# Shaping a nanobody against a transcription activator domain

The target is the effector binding domain of a bacterial-type transcription activator from Methanomicrobia: MSSREGVWHTRTHKGPYETCESTYLELFASIEKQSLTICGPIREAYPNDPRTVPPEEIITEIFVPVK

The starting nanobody is: QVQLVESGGGPVEAGGSLRLSCAASGRASDNYNFAWFRQAPGKEREFLSVLFWSAGYASIADSVKGRFTMSRDPAKITVYLQMNGLKPEDTAVYYCAAVPKGRLAGILEEDGYDDWGQGTQVTVSS

This is the structural model for those sequences.
């Protein structure tokens, strides 16, 4: 594919909400190191239901669209 | 909620520099992340930069990367936008915005922010 409008740059975080920022920072640092351009909104997914697990077991998948 | 007051805008010649400030006050204002946006006449608000307060790390939009830098003063809850190499197309109202640290997914978008300053006008003449 010679041209793509974006792919997802991702990281997964395990843990409570207040520790998720470090994973965002690592993801942004990785994007900058690779000279990628952010091209849309960030998305989150929760493979396990945050209401059904202890906070330290919450899984947050973070997706940043880059080009 | 946090209260935000921008300052430092004004007229400037093309090629010049300005430093905008945004002072935050209110309960637990150090539990927020901060962003700069701008809105040119007839356009939607454009994301410029977000600063993660605890780390002091800033992410800058590609459109102004290399010319604009976001920073903070941790001794007072204040963020800055240093704008260099200003062009007439940078003419806009510049807004500071804040969101509680825990709301991370929307940090690149206008709708992700709860608290906004009044805006400060930057006018770049040729």
């Amino acid at each position: 594919m010679s041209s793509r409008e974006g792919v997802w740059h991702t990281r997964t975080h395990k843990g409570p909400y207040e520790t998720c920022e470090s994973t965002y920072l690592e993801l942004f640092a990785s994007i900058e190191k690779q000279s990628l351009t952010i091209c849309g909104p960030i998305r989150e997914a929760y493979p396990n239901d945050p209401r059904t697990v202890p906070p330290e077991e919450i899984i947050t998948e973070i997706f940043v669209p880059v080009k | 909620q946090v209260q935000l007051v921008e300052s430092g805008g004004g007229p400037v010649e093309a090629g010049g520099s300005l430093r905008l400030s945004c002072a935050a006050s209110g309960r637990a204002s150090d539990n927020y992340n901060f962003a700069w946006f701008r809105q040119a006449p007839g356009k939607e608000r454009e994301f410029l930069s977000v600063l993660f307060w605890s780390a002091g790390y800033a992410s800058i939009a590609d459109s102004v990367k290399g010319r604009f830098t976001m920073s903070r003063d941790p001794a007072k809850i204040t963020v800055y936008l240093q704008m260099n190499g200003l062009k007439p197309e940078d003419t806009a109202v510049y807004y500071c915005a804040a969101v509680p640290k825990g709301r991370l997914a929307g940090i690149l978008e206008e709708d992700g922010y709860d608290d906004w300053g009044q805006g400060t006008q930057v006018t770049v003449s040729s």

The site spans helical target residues C20, E21, Y24, L25, F28 and E32, loop residues T37, I38, P41 and I42, and strand residue E44. The nanobody meets it with CDR2, CDR3 and framework residue D62. Numbering runs sequentially along each chain, not by an antibody scheme.

Every structure and binding verdict here is a prediction from a modelled interface, not a measurement. Each mutant is built on and compared with the parent sequence, the best design so far.

## F52->L + A55->S + V99->I

Q: In CDR2, F52 rests against target E21, L25 and F28, and A55 grazes L25. V99 in CDR3 makes no lasting contact. What follows from F52->L + A55->S + V99->I?

A: Enhanced predicted binding, so this becomes the parent sequence. L52 keeps target E21 and L25 but gives up F28, S55 brushes E21 and L25, and I99 makes no stable contact. Serine's hydroxyl may suit the nearby glutamate, though no change is isolated.

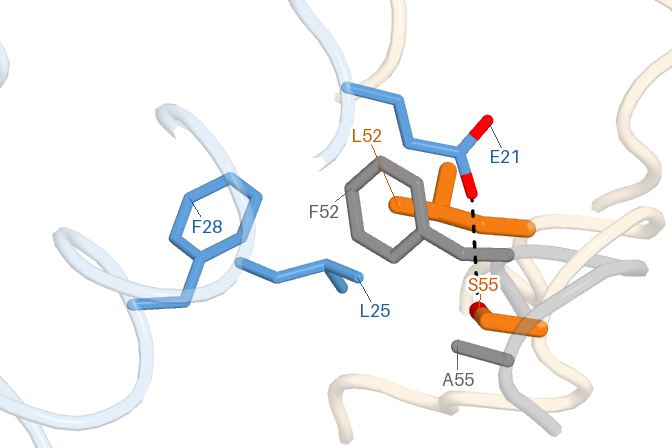
F52->L + A55->S beside target E21, L25 and F28, with old side chains gray, new ones orange and target residues blue. The close-ups each come from a single predicted structure, whose polar contacts are dashed; some don't hold up in repeat predictions, and the text doesn't count them.

## L52->N + E109->Y

Q: L52 touches target E21 and L25, and E109 in CDR3 leans on target P41. Does L52->N + E109->Y weaken binding?

A: Yes, greatly, in the prediction. No reliable binding arrangement emerges. Polar asparagine may be a poor neighbour for target L25.

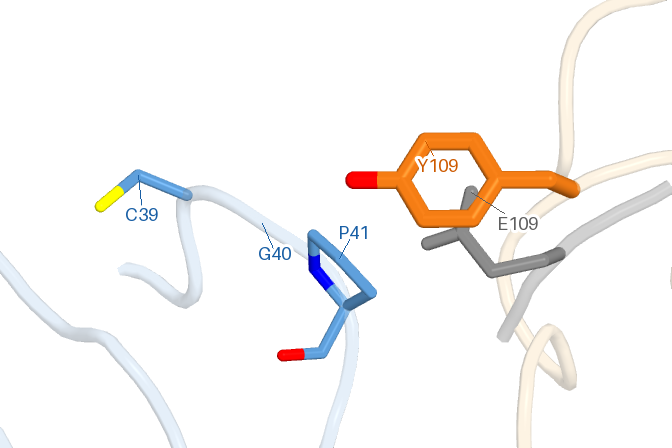
E109->Y near target G40 and P41, overlaid on the parent's pose.

## L52->I + Y57->E

Q: L52 meets target E21 and L25, while Y57 in CDR2 covers L25 and F28. What happens with L52->I + Y57->E?

A: Predicted binding falls sharply, and the nanobody's placement is uncertain. A charge replacing a ring against hydrophobic residues is a plausible cause.

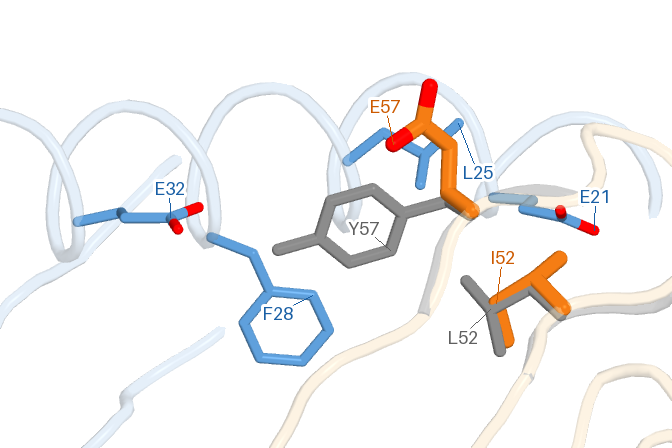
L52->I + Y57->E near target E21, L25, F28 and E32, overlaid on the parent's pose.

## I107->L + L108->Y

Q: In CDR3, I107 contacts target F28 and I42, and L108 contacts I38 and I42. Would I107->L + L108->Y bind better or worse than the parent sequence?

A: Worse, as modelled. Y108 adds target F28 and A105 gains I42, but L107 loses I42, and A105's backbone hydrogen bond to target Y24 disappears. The losses may outweigh the gains.

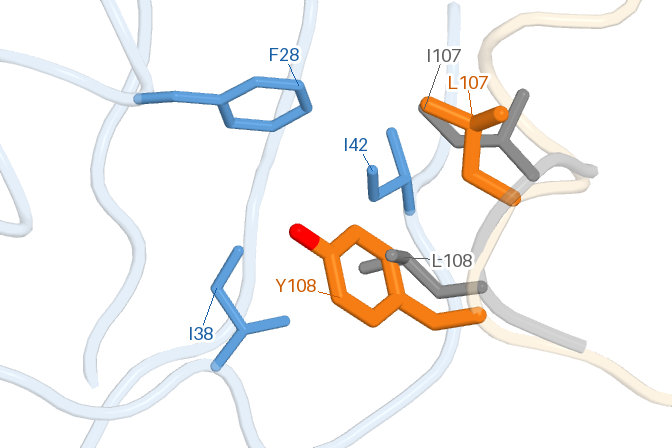
I107->L + L108->Y beside target F28, I38 and I42.

## L52->M + L104->I + L108->M

Q: L104 in CDR3 lies against target Y17, C20, E21 and Y24, its backbone hydrogen-bonded to Y17. L52 touches target E21 and L25, and L108 touches I38 and I42. What is the impact of L52->M + L104->I + L108->M?

A: Strongly negative, the prediction suggests, with no dependable pose. All three stay hydrophobic, so shape probably matters as well.

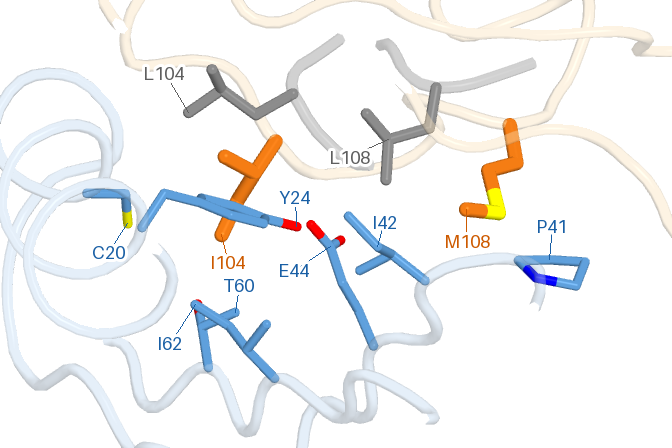
L104->I + L108->M near target C20, Y24, P41 and I42.

## P100->D + L108->F

Q: P100 in CDR3 has no regular partner, and L108 sits on target I38 and I42. Does P100->D + L108->F leave binding better or worse?

A: Better, by prediction, and both changes carry forward. F108 keeps those contacts and reaches target F28, while D100 stays unengaged. A105 gains target I42 and L104 loses C20. The larger ring may fill this hydrophobic patch better, although D100 could contribute indirectly.

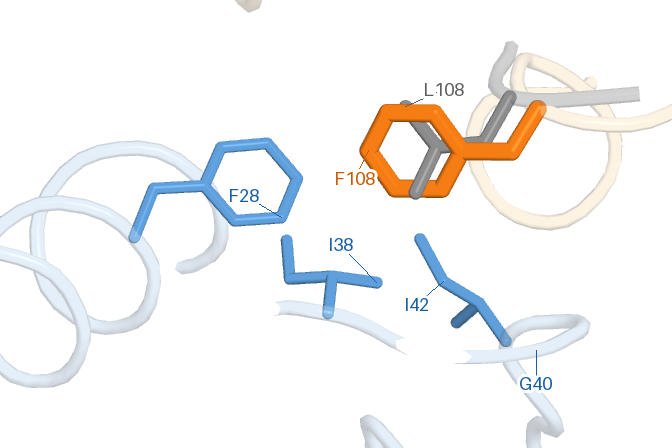
L108->F beside target F28, I38 and I42.

## A105->L + F108->Y + E109->D

Q: In CDR3, A105 touches target I42 and E44, F108 spans F28, I38 and I42, and E109 meets P41. What is the consequence of A105->L + F108->Y + E109->D?

A: Much reduced predicted binding. L105 and Y108 keep the same partners, while the shorter D109 loses target P41. That alone hardly explains the drop; crowding at 105 or a buried hydroxyl at 108 may contribute.

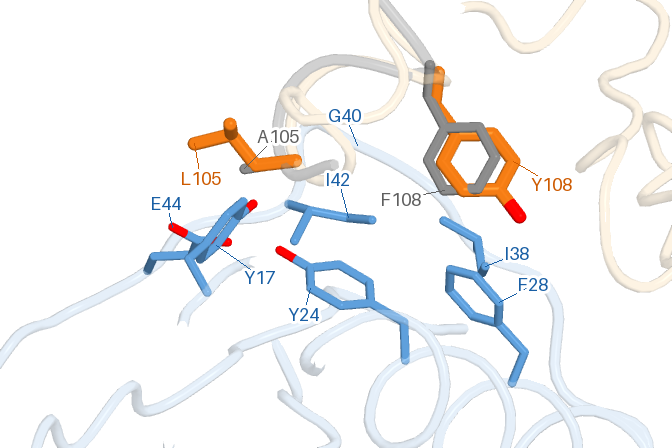
A105->L + F108->Y near target F28, I38, I42 and E44.

## S55->Y + A105->M + E109->Y

Q: S55 now hydrogen-bonds to target E21, A105 adjoins I42 and E44, and E109 touches P41. Does S55->Y + A105->M + E109->Y weaken binding?

A: Yes, severely, as computed, and no convincing complex forms. Three larger side chains may not fit.

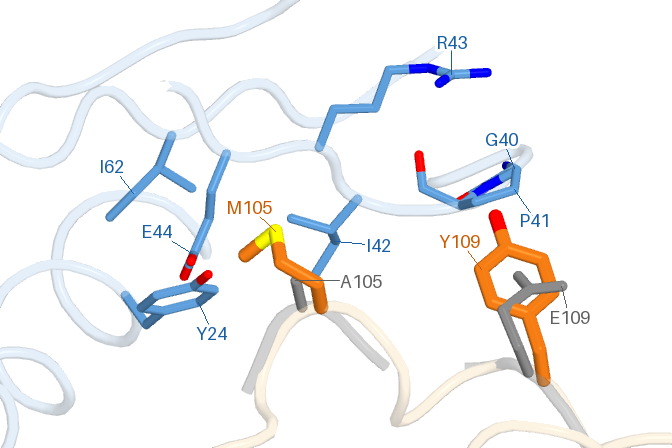
A105->M + E109->Y near target P41, I42 and E44, overlaid on the parent's pose.

## S54->Y + A105->F + F108->Y

Q: S54 in CDR2 also hydrogen-bonds to target E21. A105 meets target I42 and E44, and F108 covers F28, I38 and I42. What happens with S54->Y + A105->F + F108->Y?

A: Expected binding decreases steeply, leaving the pose unresolved. Rings replacing two small residues may hold the surfaces apart.

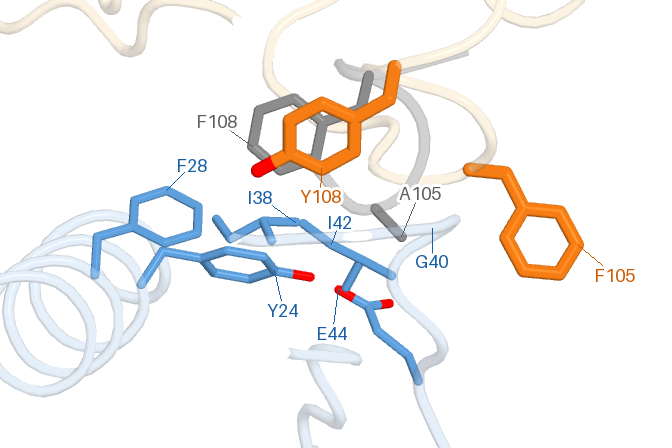
A105->F + F108->Y near target F28, I38, I42 and E44, overlaid on the parent's pose.

## S55->L + F108->Y

Q: S55 bonds to target E21, and F108 rests on F28, I38 and I42. Would S55->L + F108->Y bind better or worse?

A: Far worse than the parent sequence in the prediction, without a trustworthy pose. Leucine's side chain cannot hydrogen-bond, and tyrosine brings a hydroxyl to a nonpolar patch. Either could be responsible.

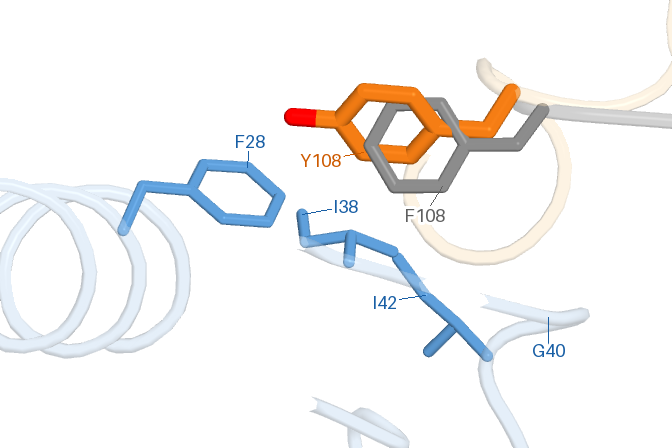
F108->Y beside target F28, I38 and I42.

## Y57->I

Q: Y57 lies on target L25 and F28 and hydrogen-bonds to E32. How would you describe the impact of Y57->I?

A: Very negative for predicted binding, with no settled placement. This single change suggests that hydrophobicity cannot substitute for tyrosine's ring and hydroxyl.

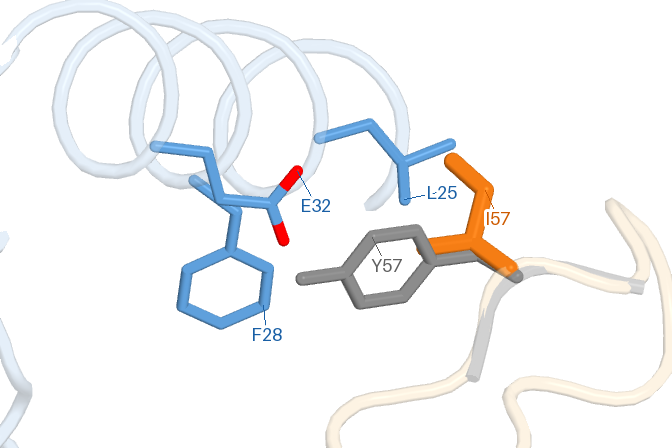
Y57->I near target L25, F28 and E32, overlaid on the parent's pose.

## G102->L

Q: G102 in CDR3 makes no consistent target contact. Does G102->L leave binding better or worse?

A: Better, as modelled, making this the parent sequence. L102 reaches target E18, and L104 regains C20. Leucine probably extends the interface by lying along the glutamate's nonpolar stem.

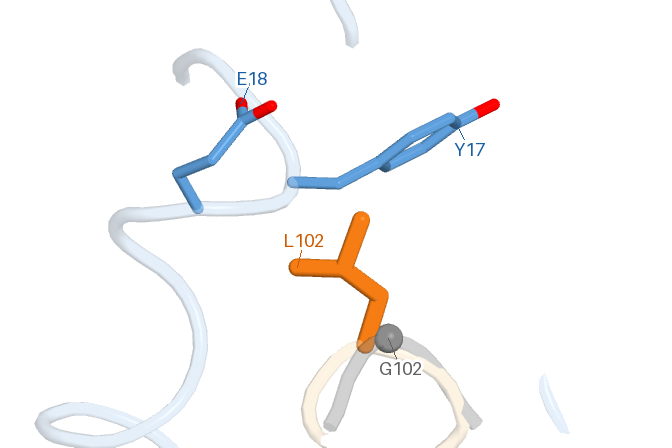
G102->L beside target Y17 and E18.

## Y57->F + L102->A

Q: Y57 engages target L25, F28 and E32, and L102 touches E18. What follows from Y57->F + L102->A?

A: Reduced predicted binding. F57 keeps target L25 and F28 but loses the E32 hydrogen bond, and A102 no longer reaches E18. Either loss may matter. The ring's survival may explain why this costs less than Y57->I.

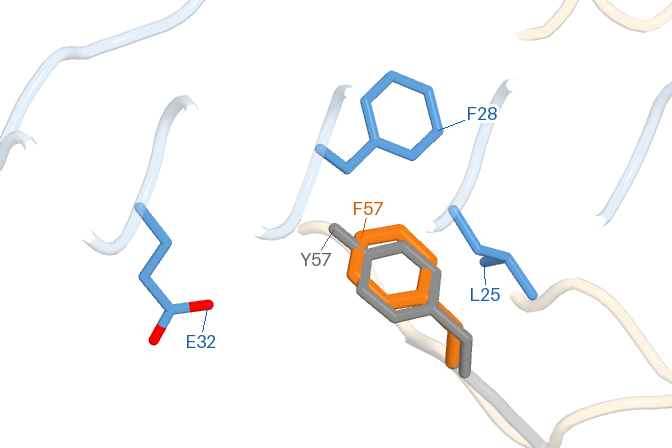
Y57->F beside target L25, F28 and E32.

## L102->T + F108->D

Q: L102 contacts target E18, and F108 bridges F28, I38 and I42. Does L102->T + F108->D weaken binding?

A: Yes, the predicted loss is large, and no clear pose remains. Burying aspartate among hydrophobic residues is likely costly, and threonine may fall short of target E18.

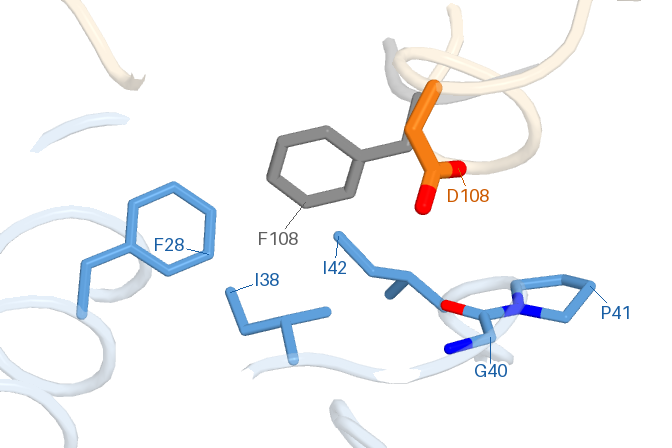
F108->D near target F28, I38 and I42, overlaid on the parent's pose.

## S55->N

Q: S55 hydrogen-bonds to target E21. What happens if we introduce S55->N?

A: Computed binding decreases. N55 loses that bond and only skims target L25, while Y57 loses its bond to target E32. Polarity alone seems insufficient, and the longer side chain may shift CDR2.

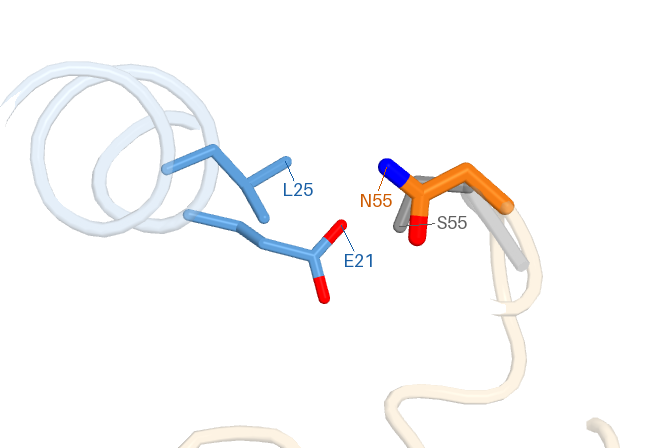
S55->N beside target E21 and L25.

## S55->N + L104->I

Q: S55 bonds to target E21, and L104 nestles against C20, E21 and Y24. Would S55->N + L104->I bind better or worse than the parent sequence?

A: Far worse, by prediction, with no credible pose. Since S55->N alone costs less, L104->I appears to add damage, perhaps because branching next to the backbone fits poorly here.

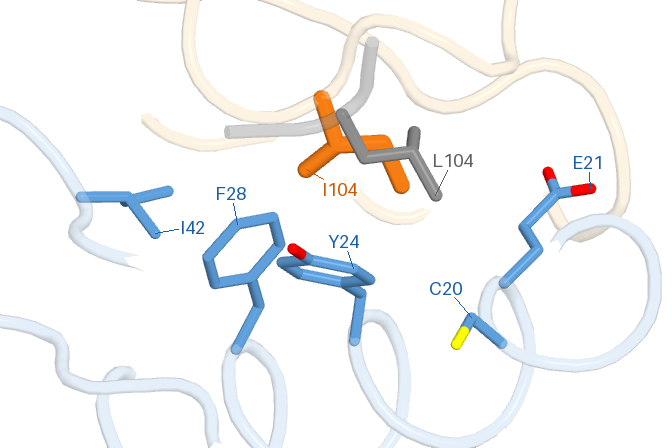
L104->I near target C20, E21 and Y24.

## What this target wants

The best design carries F52->L + A55->S + V99->I + P100->D + G102->L + L108->F and is predicted to bind far better than the start, with a confidently modelled interface.

Its sequence is: QVQLVESGGGPVEAGGSLRLSCAASGRASDNYNFAWFRQAPGKEREFLSVLLWSSGYASIADSVKGRFTMSRDPAKITVYLQMNGLKPEDTAVYYCAAIDKLRLAGIFEEDGYDDWGQGTQVTVSS

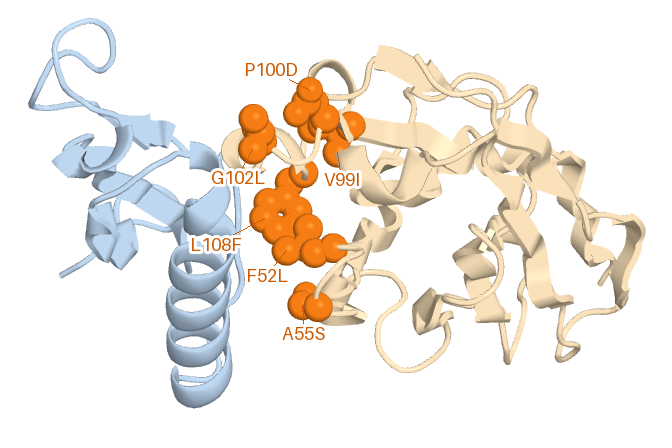
The final complex, target pale blue and nanobody pale orange, with changed side chains as orange spheres.

In CDR3, the predictions favor hydrophobic side chains of particular shapes: leucine at 102 against target E18, leucine at 104 against C20, E21 and Y24, and phenylalanine at 108 across F28, I38 and I42. Small A105 fits beside target I42 and E44, its backbone bonded to Y24, while I107 and E109 meet target F28 and P41.

In CDR2, they favor serines at 54 and 55 hydrogen-bonding to target E21, with L52 alongside, and tyrosine at 57 covering target L25 and F28 while bonding to E32. Framework D62 bonds to target T37 but is untested.

They disfavor losing the ring at 57, asparagine at 55 and probably isoleucine at 104. Bulky residues at 54, 55 or 105, and tyrosine or aspartate at 108, also look best avoided, though that evidence comes only from combined changes.